Researcher: The target is the Up-regulated in Daf-2 domain-containing protein from an unclassified Caulobacter.

Target sequence: MAHILYAVANATGMSAYLDSIEHSEDDCAIAALGVTHTGGGDNNWIFLPDCSDSRYWADHHITIKADNGAWVVSFWVNDDEGQTLYWSDFNGYSTEHPVPESKDVTDCTLMIVLENGSPKVIWRPW

Starting minibinder: MDDYDPDAERLNRGAGSREEYAAVVDRRLALHRDAAAGDSDRARRLRKFLKLFRRVALEEYDRRNA

A model of the two together, with the target as the first chain:
Amino acid sequence: MAHILYAVANATGMSAYLDSIEHSEDDCAIAALGVTHTGGGDNNWIFLPDCSDSRYWADHHITIKADNGAWVVSFWVNDDEGQTLYWSDFNGYSTEHPVPESKDVTDCTLMIVLENGSPKVIWRPW
Amino acid sequence: MDDYDPDAERLNRGAGSREEYAAVVDRRLALHRDAAAGDSDRARRLRKFLKLFRRVALEEYDRRNA
Repeated sequence: MAHILYAVANATGMSAYLDSIEHSEDDCAIAALGVTHTGGGDNNWIFLPDCSDSRYWADHHITIKADNGAWVVSFWVNDDEGQTLYWSDFNGYSTEHPVPESKDVTDCTLMIVLENGSPKVIWRPW
Repeated sequence: MDDYDPDAERLNRGAGSREEYAAVVDRRLALHRDAAAGDSDRARRLRKFLKLFRRVALEEYDRRNA
């Protein structure tokens, strides 16, 4: 079952760049206080990669990095946990930040915010 | 380099009132006015998302400047 990200908002004062490792056609710049729903044209969405094994994470995740290097977030869907979104605040695999409300919800949005200088991911159903 | 985005410059300085910050947010939201217009399911969901984004952005500003 495909998990679809329909919009991404950068609720920080820093411009950023989204890299979809598995689907590089989804790569895009995100302005400071900007919103993107990826790519161009009428079918604007991102495939959320599935990854339940840290050995394969390098090919199955998305990162969003501040252009000035101040923060990064990585995210993916972990199938072992009922298809739950996970994120990390570095360019790497972690199980520290599951998003329990995302379990088995395929269509969603994400928002990046800074709290005390650290990035946080806000997930919502589409 | 000769062209610049005055909203980006204002944000990079970290200065400005809450009203100036909200104006930047509102100008960013206006870029999506056409996609968020109309009766489609996508447009209605996008309007809901943009409303949340505005709230979150202003709350973050308020926390940072409390």

Modeller: All structures and effects here come from computation, and none from experiment.

Researcher: What does serine in place of the binder's Ala8, in helix 1, do?

Modeller: It is predicted to be beneficial. Alanine has no steady contact, whereas the serine hydroxyl hydrogen-bonds to the backbone of target Ala32. Binder Asn12 also gains bonds to target Ser15, suggesting a better-seated helix. This variant becomes the reference.

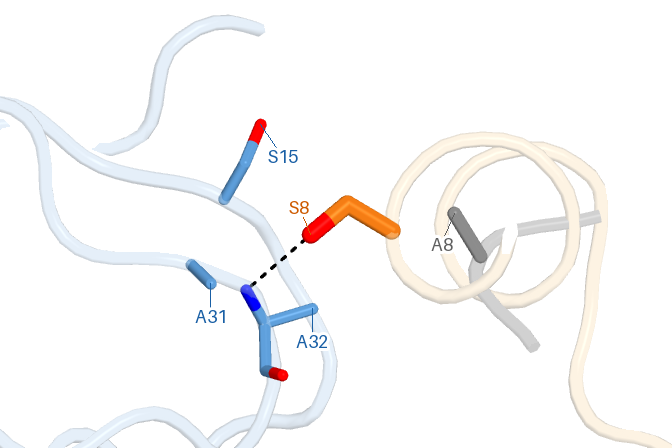
Serine in place of Ala8 near target Ser15, Ala31 and Ala32, with the old side chain gray, the new one orange and the target blue. Here and below, any dashes link polar atoms that lie close in one sampled model; only those that persist from model to model count as bonds in the text.

Researcher: And lysine in place of Arg28, in helix 2?

Modeller: That is expected to hurt, so arginine stays. Lysine keeps the bond to target Ala32's backbone and the packing on Leu33, but loses Gly34, and binder Ser8 loses its new bond. Positive charge alone seems insufficient.

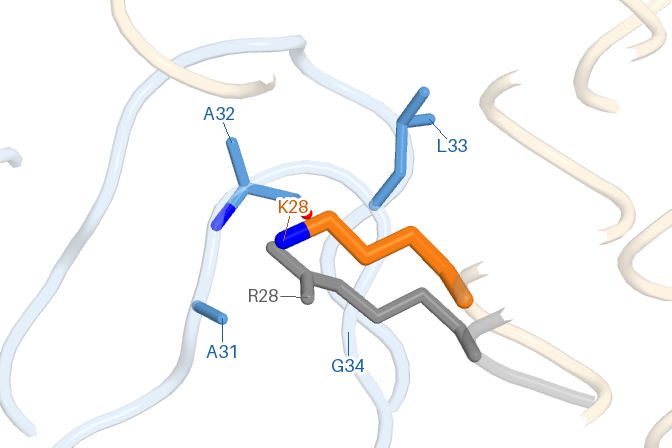
Lysine in place of Arg28, with target Ala31 through Gly34.

Researcher: What about tyrosine in place of His32, also in helix 2?

Modeller: The prediction is neutral, and the reference stands. Histidine rests on target Thr38; tyrosine adds packing on Val35 and a bond to its backbone. Binder Leu50 loses Val35, however, which may offset the gain.

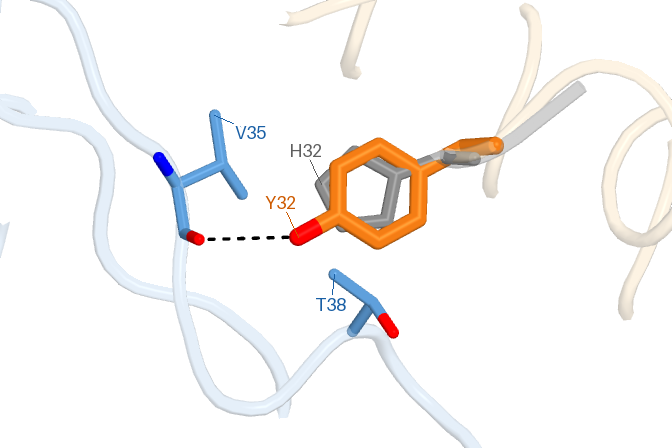
Tyrosine in place of His32, with target Val35 and Thr38.

Researcher: Phenylalanine in place of Arg28?

Modeller: It is predicted to be strongly deleterious and is dropped. No reliable binding arrangement emerges, so there are no new contacts to interpret. A rigid ring cannot donate arginine's hydrogen bond and may fit poorly against the target backbone.

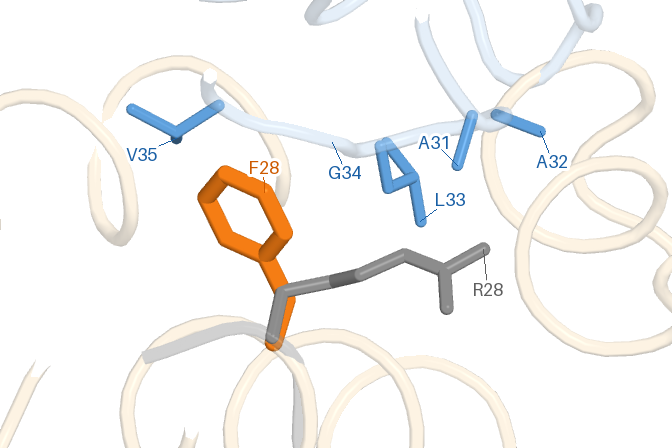
Phenylalanine in place of Arg28, laid onto the earlier design's pose, with target Ala31 through Val35.

Researcher: Phenylalanine in place of His32?

Modeller: No real change is expected, so histidine remains. The new ring keeps target Thr38 and adds Val35. This position apparently accepts polar and nonpolar rings about equally.

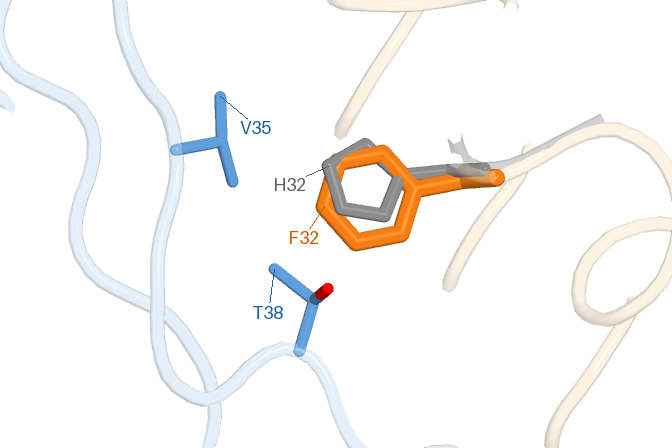
Phenylalanine in place of His32, with target Val35 and Thr38.

Researcher: How does histidine in place of Phe53, in helix 3, fare?

Modeller: This mutation is expected to help. Histidine gives up target Asn10 but keeps phenylalanine's packing on Ala9, Ala11, Leu33, Val35 and Met111, and adds a hydrogen bond to Leu33's backbone. It probably suits the site by satisfying a polar group within a greasy patch. The reference now carries Ser8 and His53.

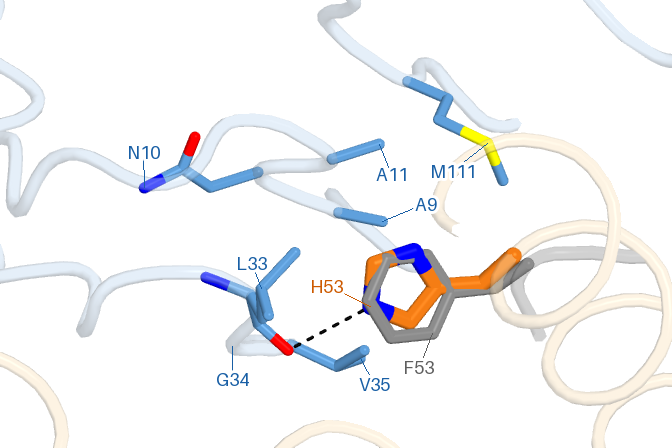
Histidine in place of Phe53, with target Ala9 through Ala11, Leu33 through Val35, and Met111.

Researcher: Valine in place of the neighbouring Leu52?

Modeller: A deleterious effect is predicted, and leucine is kept. Leucine spans target Met111 and Arg124, while valine touches only Arg124. It is probably too short, and its branching near the backbone is less suited to a helix.

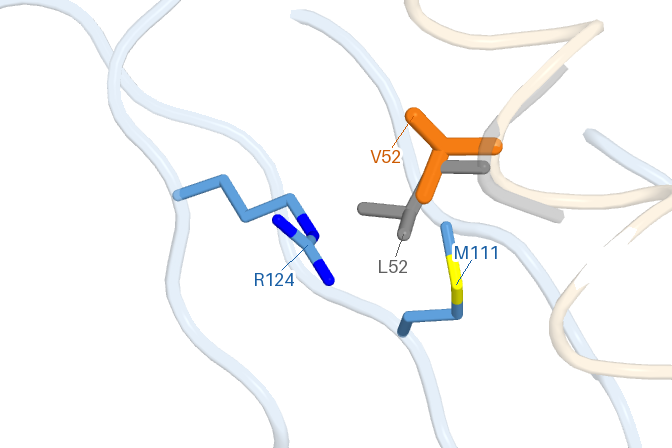
Valine in place of Leu52, with target Met111 and Arg124.

Researcher: And valine in place of Ala57, further along helix 3?

Modeller: It comes out neutral and is not adopted. Alanine only grazes target Ala11 and Leu33, and valine sits firmly against them. But binder Val56 loses target Val113 and Ile122, so the extra bulk may simply trade one contact for another.

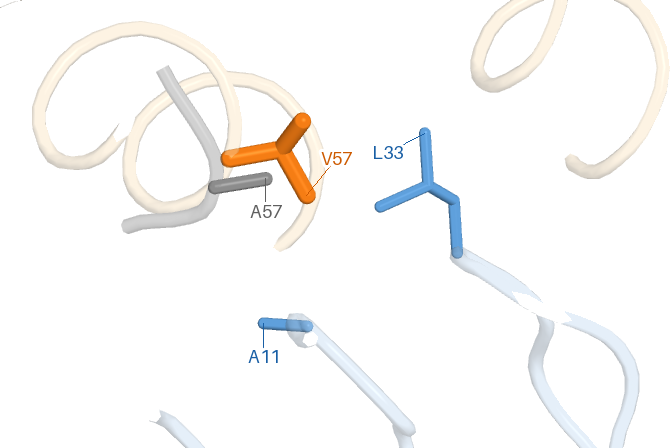
Valine in place of Ala57, with target Ala11 and Leu33.

Researcher: What happens with isoleucine in place of Asn12, in helix 1?

Modeller: It is expected to hurt, leaving the reference as it is. Asparagine's hydrogen bonds to target Ser15 give way to packing on Gly13, and binder Ser8 and Leu11 lose their contacts with target Ala32. The bulky branch may push the helix aside.

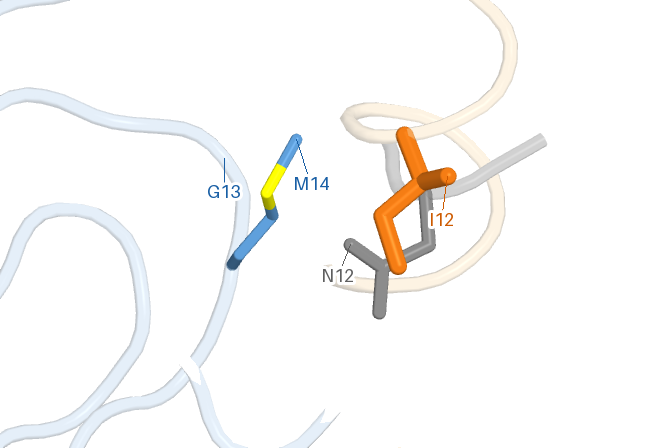
Isoleucine in place of Asn12, with the old binder laid onto the new pose, near target Gly13 and Met14.

Researcher: Methionine in place of Phe49, in helix 3?

Modeller: Predicted to be deleterious, it is set aside. The ring covers target Ala7, Val8, Ala9, Val35, Thr109 and Met111, of which methionine retains only Val35. This patch of strands seems to need a broad, flat face that a thin, flexible chain lacks.

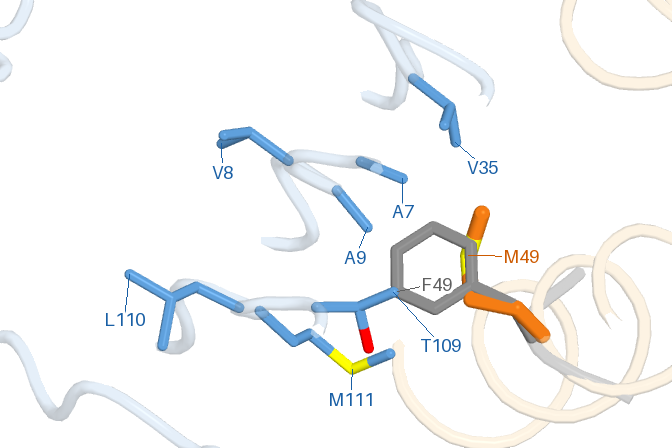
Methionine in place of Phe49, with target Ala7 through Ala9, Val35, and Thr109 through Met111.

Researcher: Alanine in place of Val56, in the same helix?

Modeller: That is expected to hurt, so valine stays. Valine nestles against target Met111, Val113 and Ile122, whereas alanine hardly reaches the surface. Binder Leu52 and His53 also lose Met111, suggesting that the whole hydrophobic cluster loosens.

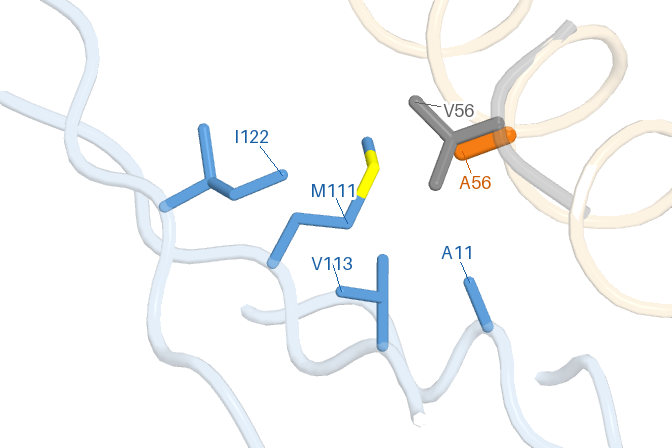
Alanine in place of Val56, with target Ala11, Met111, Val113 and Ile122.

Researcher: Glutamine in place of Arg28?

Modeller: The predicted effect is deleterious, and arginine is retained. Glutamine still lies on target Leu33 and Gly34 but misses the bond to Ala32, and helix 1 contacts slip. Since lysine makes that bond and also falls short, arginine's combination of reach, charge and a flat tip may be what matters.

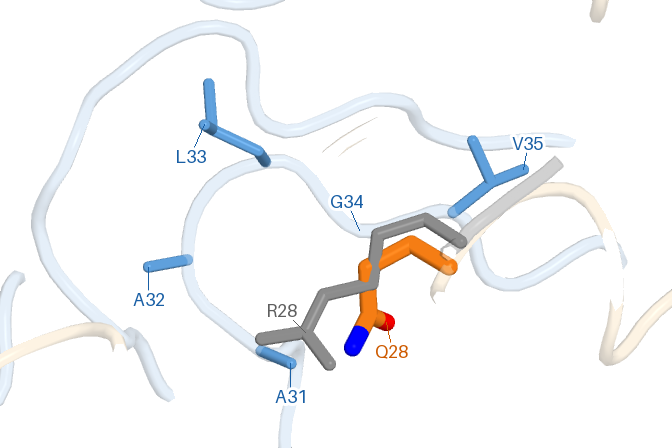
Glutamine in place of Arg28, with target Ala31 through Val35.

Researcher: Methionine in place of Leu46, in helix 3?

Modeller: This is predicted to be neutral and is not carried forward. Either side chain packs against target Thr38 and Trp126, so the site seems tolerant of hydrophobic shape. Binder Arg42 loses its bonds to Thr38 with no evident net cost.

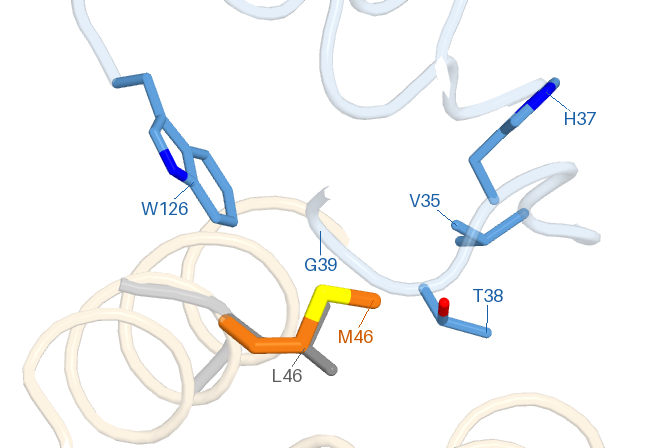
Methionine in place of Leu46, with target Val35, His37 through Gly39, and Trp126.

Researcher: What about leucine in place of His53?

Modeller: It is expected to hurt badly, so histidine stays. Leucine keeps target Ala9, Ala11 and Met111 but loses Leu33, Val35 and the backbone bond. Phenylalanine reaches those residues without that bond, so a ring's shape probably matters as well as its polarity.

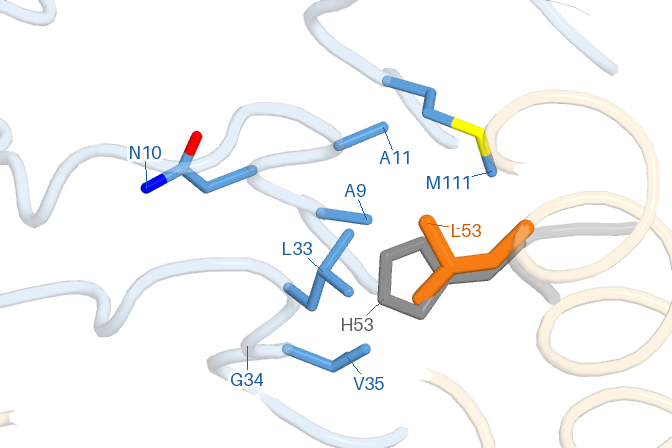
Leucine in place of His53, with target Ala9 through Ala11, Leu33 through Val35, and Met111.

Researcher: Glutamate in place of Arg45, in helix 3?

Modeller: A strongly deleterious effect is predicted, and the reference holds. Glutamate still touches target Trp126 but loses arginine's bond to its backbone, and binder Arg42 loses Thr38 and Gly39. Trp126 ends the modelled chain, so its terminal carboxylate may repel glutamate, though the natural protein could continue past it.

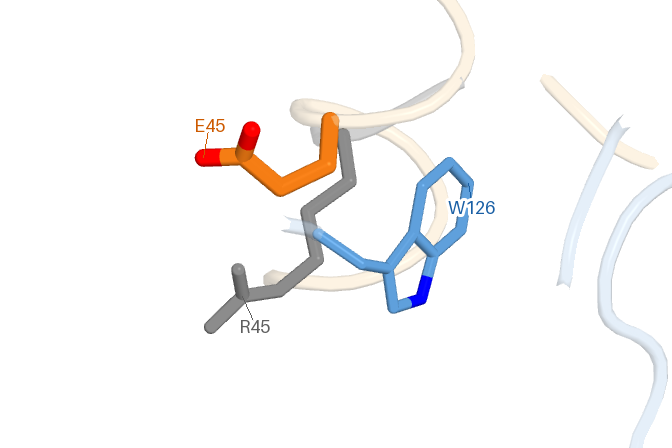
Glutamate in place of Arg45, with target Trp126.

Researcher: Alanine in place of Asn12?

Modeller: This mutation is predicted to be beneficial and joins the reference. Alanine gives up the bonds to target Ser15 and only brushes Gly13 and Leu33, and binder Ser8 loses its bond to Ala32. However, binder Asp3 now hydrogen-bonds to target Ala31, and Tyr4 packs against Ala29. Isoleucine also loses Ser15 yet fares worse, so a small side chain may be what lets the binder's N-terminal loop settle onto the target.

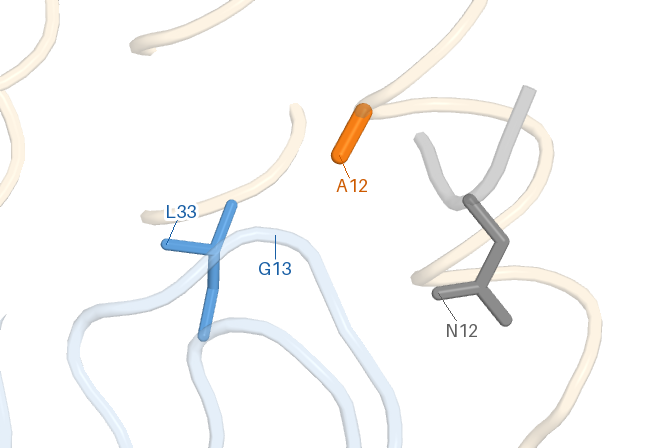
Alanine in place of Asn12, with the old binder laid onto the new pose, near target Gly13 and Leu33.

Researcher: Threonine in place of Val56?

Modeller: It is expected to hurt a great deal and is rejected. Threonine keeps target Met111 but loses Val113 and Ile122, and the contacts of binder Asp3 and Tyr4 disappear. It is nearly valine's shape, so the likely cost is a hydroxyl in a nonpolar site.

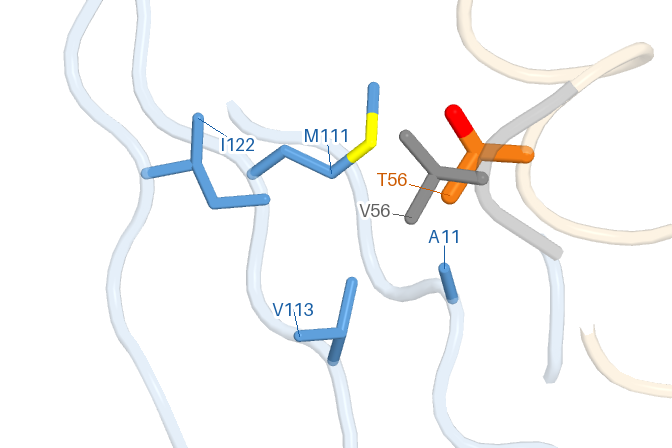
Threonine in place of Val56, with target Ala11, Met111, Val113 and Ile122.

Researcher: Which design is best overall?

Modeller: The one with serine in place of Ala8, alanine in place of Asn12 and histidine in place of Phe53. It is predicted to be far better than the start, with a confidently modelled interface.

Final sequence: MDDYDPDSERLARGAGSREEYAAVVDRRLALHRDAAAGDSDRARRLRKFLKLHRRVALEEYDRRNA

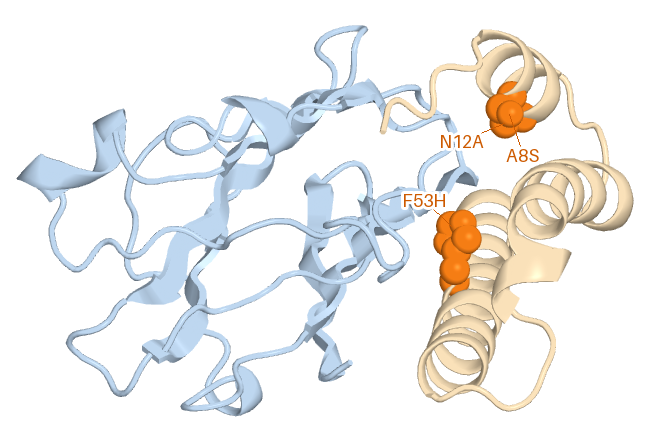
The final complex, with the target pale blue, the binder pale orange and the side chains that differ from the start as orange spheres.

Researcher: What does this target want from a binder?

Modeller: The predictions favor a hydrophobic helix 3 face laid across the target's strands. On the binder, that means a broad ring at 49, leucine's reach at 52, a hydrogen-bonding ring at 53 and nonpolar valine at 56. Around that core, they favor Arg45 against target Trp126 and Arg28 against target Leu33 and Gly34, although Arg28's bond to Ala32 is absent from the final model.

In helix 1, small residues are preferred: serine at 8, which ends up packing on target Ala32, and alanine at 12. Binder positions 32, 46 and 57 tolerate the changes tried, but added contacts at 32 and 57 bring no predicted gain.

The predictions argue against shrinking the hydrophobic side chains at 52 and 56, removing the rings at 49 and 53, replacing Arg28, or placing a bulky branch at 12, a hydroxyl at 56 or a negative charge at 45.